# Varying an antibody against an XRE family regulator

The antibody Fv studied here covered a surface of helices and adjoining loops on an XRE family transcriptional regulator from Actinomycetes. That surface mixed charged side chains, exposed backbone and small nonpolar patches.

Target sequence: MRRVREQHGVDRRQLADRIGRHISSIQRWEYGHKTPLLGTIGEIADALGVDYTELITRTDKAGGVE

Starting Fv: VH: EVQLQQSGAELVRAGSSVKMSCKASGYTFTYYPMNWVKQRPGQGLEWIGYIFTDNGNTKYNEKFKGKTTLTVDKSSSTAYMQLRSLTSEDSAVYFCARRGPSGGGPGFAYWGQGTTLTVSS VL: DIQMTQTTSSLSASLGDRVTISCRASQDVVIFLNWYQQKPDGTVSLLIYYISNLASGVPSRFSGSGSGTDYSLTISNLEQEDIATYFCQQTGKSPRTFGGGTKLEIK

Predicted complex (target, then binder):
Amino acid sequence: MRRVREQHGVDRRQLADRIGRHISSIQRWEYGHKTPLLGTIGEIADALGVDYTELITRTDKAGGVE
Amino acid sequence: EVQLQQSGAELVRAGSSVKMSCKASGYTFTYYPMNWVKQRPGQGLEWIGYIFTDNGNTKYNEKFKGKTTLTVDKSSSTAYMQLRSLTSEDSAVYFCARRGPSGGGPGFAYWGQGTTLTVSS
Amino acid sequence: DIQMTQTTSSLSASLGDRVTISCRASQDVVIFLNWYQQKPDGTVSLLIYYISNLASGVPSRFSGSGSGTDYSLTISNLEQEDIATYFCQQTGKSPRTFGGGTKLEIK
């Protein structure tokens, strides 16, 4: 999520505003403390202008996989 | 209450351009991208693209990139769509649409009333 | 592009009937499947998001189901106000694509 977000020039505050969430939710997701549900991944993808698969095909972080 | 008010019907000549508007009210305009959808008579719906209302960045359906320019005016909470080099294929109803609140997914929960464009030769 | 196919373009049914409208995707859309209603006056509204969740204000006689490439919208106990054209849509991959629509008429 972090890499895709930064590649599209969207900071955490801007993403939080676009999905109606607190910035701390973005932080928890990006640091691996919490895994967003697939529906939330869809909302994040919409807010970044990407396909949802760009957020989950990253095996390093998609779905919380190490 | 979320409302999307679109500009009135347009009758224009082939080869010209047209710009239509979608004025938003009842929410923070810069928090939600504005989507645009085309419906030709007897045809299905086609997604044209969307514009991020906070910074003006756009994502287009590739089919519409050469035809369409999306813009916004944040001070008036209005989104615009310009169509250029008009042909009869552009005669359609055009909708603006916004996704629902957080948790409701990317489905288009709010729609404008549509703007009918008729292109004459 | 993901093609969304509604093979039935037009459907007639009687008041009180149970009606099922089908939608097929050219590839798995996972959960990113929505349904819309367009009234005869042209008004479009969201009925269902994420396959089966009712949008705000939508009567419980509407339901959605499906998985993979095959999806359905069901209307139980058909009412006069349900005369409309129904569209499925996928929003998982760009471009976001709609089915061709199914026009529902009352006999």
């Amino acid at each position: 999520m972090r890499r895709v977000r930064e590649q599209h020039g969207v900071d955490r505050r801007q993403l939080a505003d676009r999905i109606g969430r607190h910035i701390s939710s973005i932080q928890r997701w990006e640091y691996g403390h919490k895994t967003p549900l697939l529906g939330t991944i869809g909302e994040i993808a919409d807010a970044l202008g990407v396909d949802y698969t760009e957020l989950i095909t990253r095996t390093d972080k998609a779905g919380g996989v190490e | 209450e979320v409302q999307l008010q679109q500009s009135g019907a347009e009758l224009v000549r082939a080869g010209s351009s047209v710009k239509m508007s979608c004025k938003a009210s009842g929410y923070t305009f810069t928090y939600y991208p504005m989507n645009w959808v085309k419906q030709r008579p007897g045809q299905g719906l086609e997604w044209i693209g969307y514009i991020f209302t906070d910074n003006g960045n756009t994502k287009y359906n590739e089919k519409f990139k050469g035809k369409t320019t999306l813009t916004v005016d944040k001070s008036s909470s209005t989104a615009y769509m310009q169509l250029r080099s008009l042909t009869s294929e552009d005669s359609a109803v055009y909708f603006c649409a916004r996704r629902g609140p957080s948790g409701g997914g990317p489905g288009f929960a709010y729609w404008g009333q549509g703007t009918t464009l008729t292109v004459s030769s | 592009d993901i093609q969304m196919t509604q093979t039935t373009s037009s459907l007639s049914a009687s008041l009180g009937d149970r009606v099922t409208i089908s939608c097929r995707a050219s590839q798995d859309v996972v959960i990113f499947l929505n349904w819309y209603q367009q009234k005869p006056d042209g008004t479009v509204s969201l009925l269902i998001y994420y396959i089966s969740n009712l949008a705000s204000g939508v009567p419980s006689r509407f339901s959605g189901s499906g998985s993979g490439t095959d999806y359905s919208l069901t209307i139980s106990n058909l009412e006069q106000e349900d005369i409309a054209t129904y569209f499925c849509q996928q929003t998982g991959k760009s471009p976001r694509t709609f089915g061709g629509g199914t026009k529902l008429e009352i006999k």

Every structure and binding outcome below came from computation, and nothing was measured. Antibody residues are labelled heavy or light and numbered sequentially along each chain. Each variant was built on and compared with the incumbent, the best design up to that point.

## 1. Heavy S102T

Heavy S102, in CDR-H3, hydrogen-bonded to target R21 and the backbone of target I19, and lay against G20 between them. With threonine there, the variant was predicted to bind more tightly and became the incumbent.

Threonine kept the backbone bond and rested against target R21, while heavy N55 gained a hydrogen bond to target R18. The added methyl group may have improved the fit without sacrificing the hydroxyl.

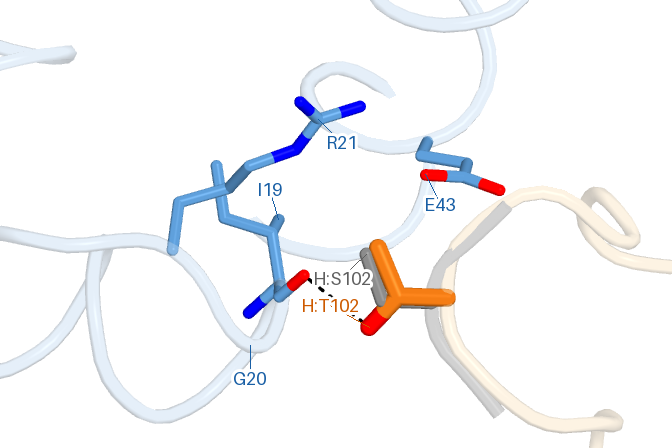
Heavy S102T beside target I19, G20, R21 and E43, with the old side chain gray, the new one orange and target residues blue. In every panel, a dashed line is a polar contact in that particular model; some don't hold up in repeat predictions, and the text doesn't count them.

## 2. Heavy T102I

Isoleucine replaced heavy T102, which bonded to the target I19 backbone and touched target R21. Binding was predicted to be far weaker, so threonine stayed.

No reliable pose emerged. Isoleucine is branched like threonine but larger and has no hydroxyl, so losing the hydrogen bond was a plausible cause.

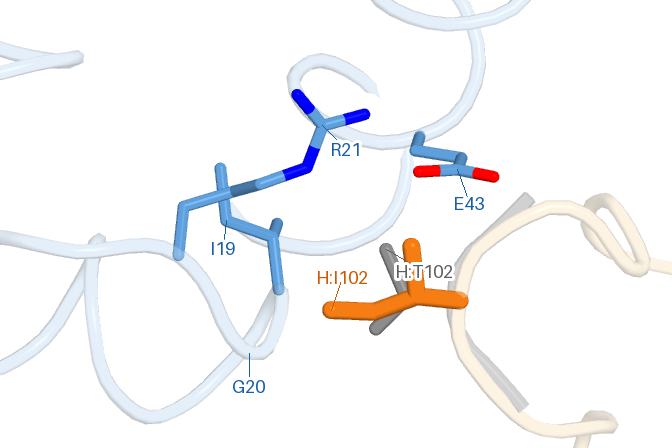
Heavy T102I with target I19, G20, R21 and E43.

## 3. Heavy F52D

In CDR-H2, the ring of heavy F52 lay against target R18, A47 and G49. The aspartate variant was predicted to bind much more weakly and was dropped.

It could not be placed confidently on the target. A short, charged side chain probably could not replace the ring's broad packing surface.

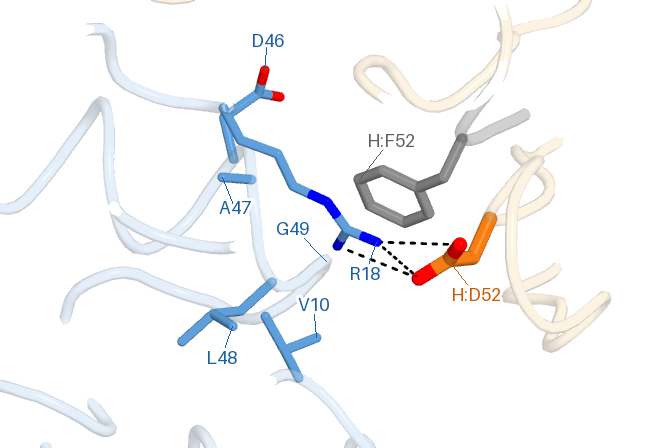
Heavy F52D near target R18, D46, A47 and G49.

## 4. Heavy G105Y

Heavy G105, whose backbone hydrogen-bonded to target E43, became tyrosine. The prediction was weaker binding, and the incumbent stood.

Tyrosine only grazed target E43. Heavy T102 gained some packing, but the bond from heavy N55 to target R18 was among several contacts lost. Glycine's flexibility may have been needed to turn this CDR-H3 backbone toward the carboxylate.

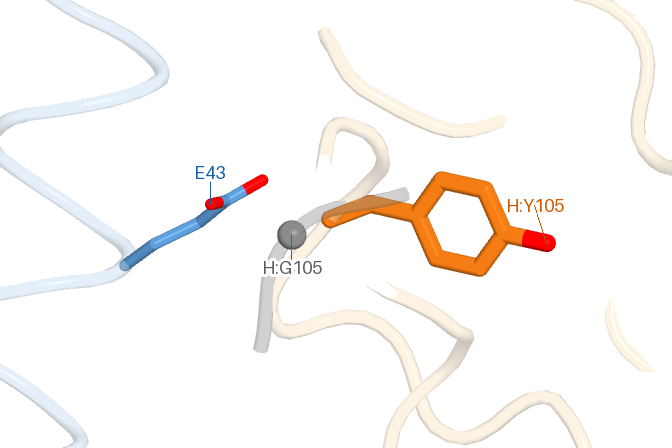
Heavy G105Y beside target E43.

## 5. Heavy D54K

This change reversed the charge of heavy D54, the CDR-H2 residue that formed a salt bridge with target R18. Predicted to bind far more weakly, the variant was set aside.

Its pose was uncertain, but lysine would be expected to repel the arginine that aspartate had attracted.

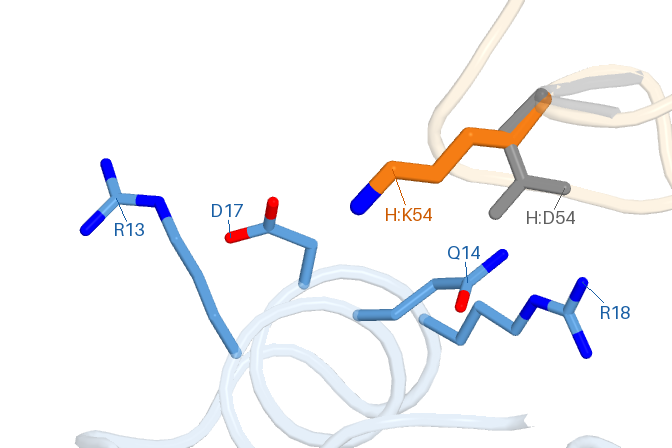
Heavy D54K, overlaid on the incumbent's pose, with target R13, Q14, D17 and R18.

## 6. Heavy G107A

Alanine added a methyl group at heavy G107, a CDR-H3 position with no consistent target contact. This variant was predicted to bind more tightly, and the change was carried forward.

Alanine made no consistent contact either. Light K93 gained contact with target Y52, and light I31 lost one with target V65. These shifts did not clearly explain the result, though alanine might have steadied the loop.

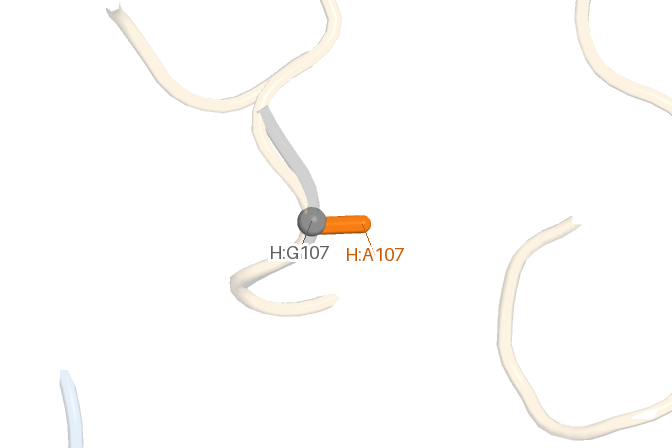
Heavy G107A, with no target residue near enough to show.

## 7. Heavy G103Y

Heavy G103, another CDR-H3 glycine bonding through its backbone to target E43, was changed to tyrosine. Much weaker binding was predicted, and glycine was retained.

The backbone bond survived and the ring met target R21. Elsewhere, heavy Y50 gained a bond to the target G49 backbone and light K93 left target Y52. The contacts did not account for so large a penalty; loop strain was one possibility.

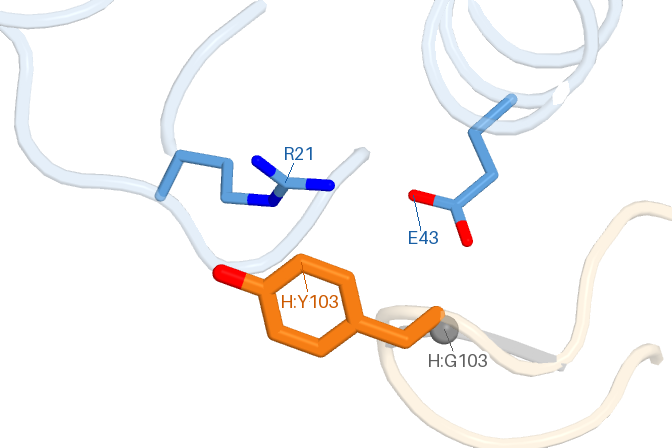
Heavy G103Y with target R21 and E43.

## 8. Heavy T102L

Leucine took the place of heavy T102, the partner of target I19 and R21. The variant was predicted to bind far more weakly and went no further.

Leucine still touched target R21 but made no bond to the target I19 backbone. Nonpolar contact alone apparently could not make up for the hydroxyl.

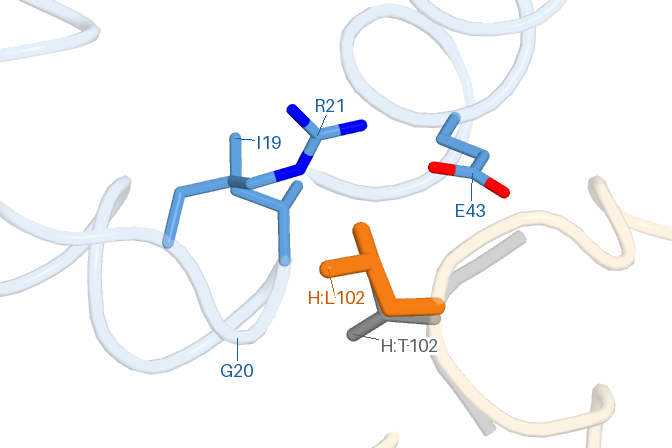
Heavy T102L beside target I19, G20, R21 and E43.

## 9. Heavy T102G

Glycine removed the side chain with which heavy T102 reached target I19 and R21. Predicted binding weakened sharply, leaving the incumbent in place.

Glycine merely brushed target I19 and E43, and light G92 and K93 lost their contacts with target Y52. Since both larger and smaller replacements had fared badly, the missing hydroxyl seemed a better explanation than size alone.

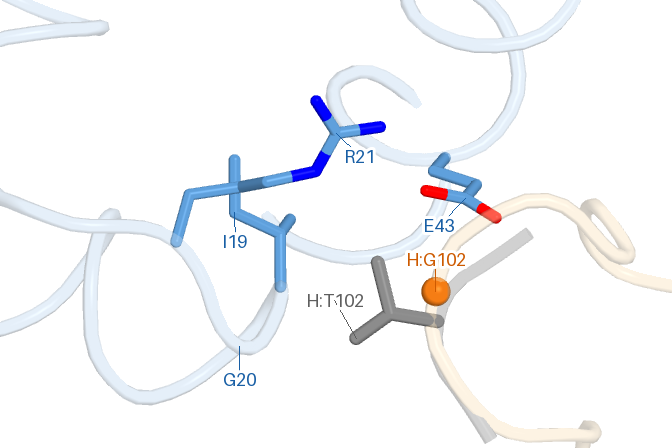
Heavy T102G with target I19, G20, R21 and E43.

## 10. Heavy P33S and light S94I

Two changes came together: serine for heavy P33 in CDR-H1, which scarcely reached target D46, and isoleucine for light S94 in CDR-L3, whose backbone bonded to target D51. The variant was predicted to bind more tightly, and both changes entered the incumbent.

Heavy S33 remained at the margin of target D46. Light I94 kept the backbone bond and added packing against target G49 and V50. Heavy K59 gained a bond to the target G49 backbone, while heavy R99 lost its salt bridge with target D46. The new nonpolar contact may have helped, but neither change was tested alone.

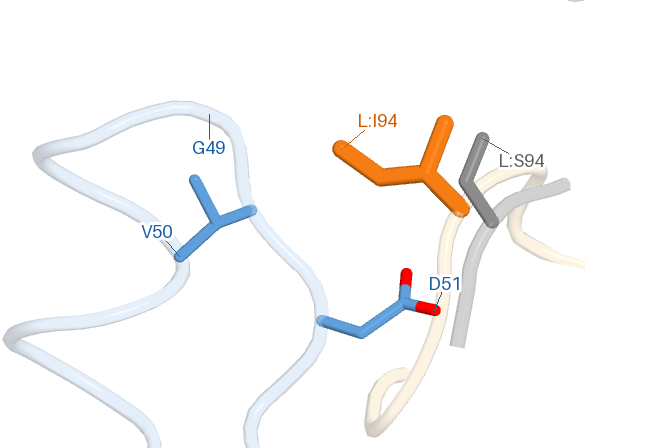
Light S94I with target G49, V50 and D51.

## 11. Heavy F52A

Alanine removed the heavy F52 ring from its place against target R18, A47 and G49. The result was predicted to bind much more weakly and was discarded.

Alanine hardly reached target R18, and packing on target D46 and Y52 also thinned. New bonds from heavy Y50 and N57 to the target backbone apparently did not compensate. Because alanine is uncharged, this pointed to the value of the ring itself.

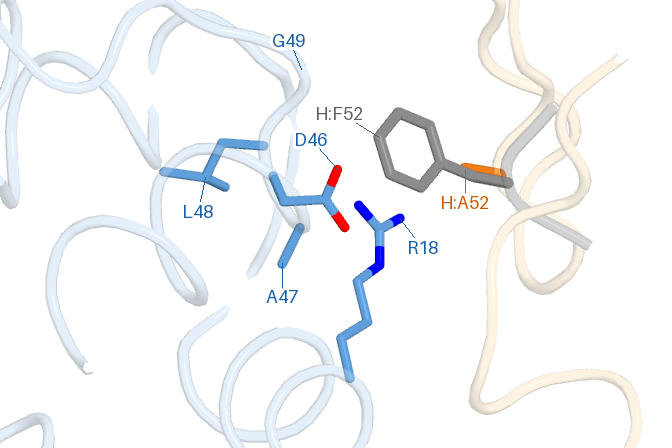
Heavy F52A near target R18, D46, A47 and G49.

## 12. Heavy F52T and D54N

Threonine replaced heavy F52, which covered target R18, A47 and G49, and asparagine replaced heavy D54, the salt-bridge partner of target R18. The pair gave far weaker predicted binding, and neither was kept.

There was no trustworthy pose to inspect. Losing the ring, the charge or both could have been responsible.

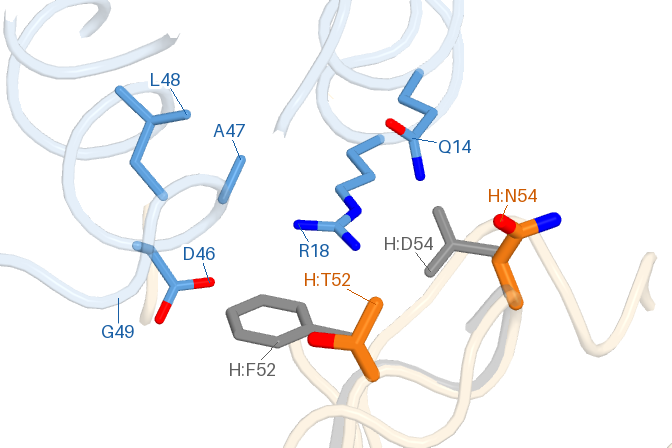
Heavy F52T and D54N, overlaid on the incumbent's pose, near target Q14, R18, A47 and G49.

## 13. Heavy R99N

Heavy R99 in CDR-H3, which hydrogen-bonded to the backbone of target R18, was shortened to asparagine. This variant was predicted to bind far more weakly, so arginine remained.

Asparagine only skimmed target D46. Heavy T102 lost its contacts with target I19 and R21, and heavy G103 its bond to target E43, suggesting that the long arginine had helped position the loop.

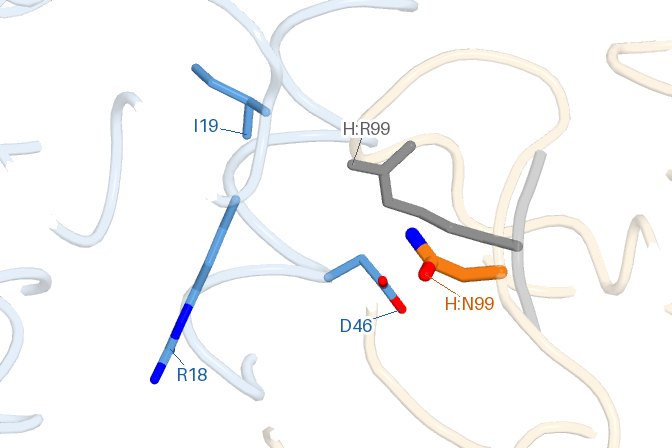
Heavy R99N with target R18, I19 and D46.

## 14. Heavy T102G

Glycine again replaced heavy T102, still in contact with target I19 and R21, now in a design carrying heavy P33S and light S94I. It was predicted to bind more weakly, by a smaller margin than before, and was not adopted.

Glycine again made only glancing contact with target I19 and E43. This time no contacts were lost elsewhere, which may have softened the penalty.

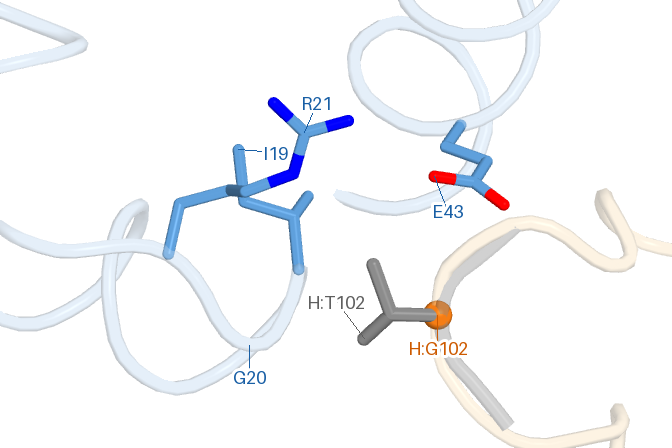
Heavy T102G beside target I19, G20, R21 and E43.

## 15. Light F32W

Light F32 in CDR-L1, nestled against target L38, G42 and Y52, was enlarged to tryptophan. The variant was predicted to bind about as tightly as the incumbent, which was retained.

Tryptophan touched the same residues, while light Y50 lost its hydrogen bond and packing with target G39. The patch seemed to accept a larger ring with no net benefit.

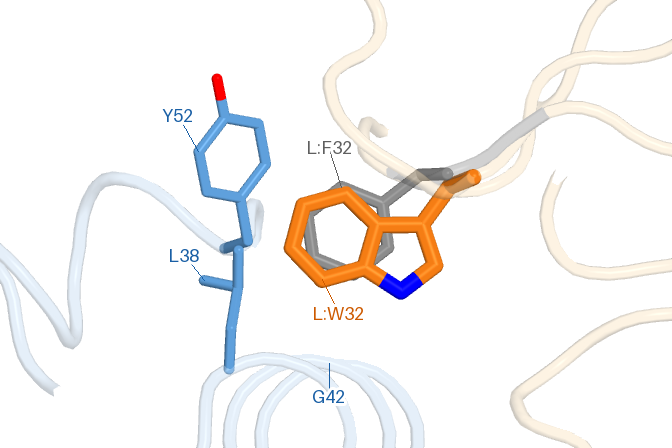
Light F32W with target L38, G42 and Y52.

## The resulting design and its lessons

The best design carried heavy P33S, S102T and G107A together with light S94I, and was predicted to bind far more tightly than the starting Fv, with a confidently modelled interface.

Final Fv: VH: EVQLQQSGAELVRAGSSVKMSCKASGYTFTYYSMNWVKQRPGQGLEWIGYIFTDNGNTKYNEKFKGKTTLTVDKSSSTAYMQLRSLTSEDSAVYFCARRGPTGGGPAFAYWGQGTTLTVSS VL: DIQMTQTTSSLSASLGDRVTISCRASQDVVIFLNWYQQKPDGTVSLLIYYISNLASGVPSRFSGSGSGTDYSLTISNLEQEDIATYFCQQTGKIPRTFGGGTKLEIK

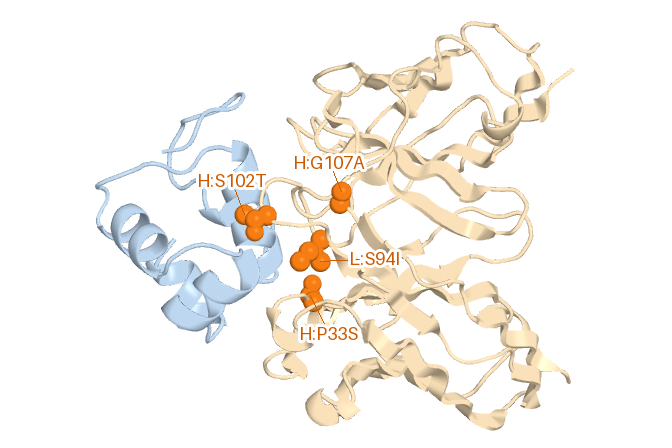
The final complex, with the target pale blue, the antibody pale orange and the changed side chains as orange spheres.

Around target R18, the predictions favored an aromatic ring at heavy 52, a negative charge at heavy 54 and a long arginine at heavy 99. The backbone of target I19 was best served by a small hydroxyl-bearing residue at heavy 102, threonine above serine. Target E43 took backbone bonds from the glycines at heavy 103 to 105, while alanine was preferred at heavy 107, off the contact surface.

The patch at target L38, G42 and Y52 accepted either aromatic residue tried at light 32. Isoleucine at light 94, against target G49 and V50, was favored in combination with heavy S33. Heavy Y50 and light R96 engaged target D46 but were never varied.

The predictions argued against removing the heavy 52 ring, reversing the heavy 54 charge, shortening heavy 99, giving up the heavy 102 hydroxyl, or putting tyrosine's bulk at heavy 103 or 105.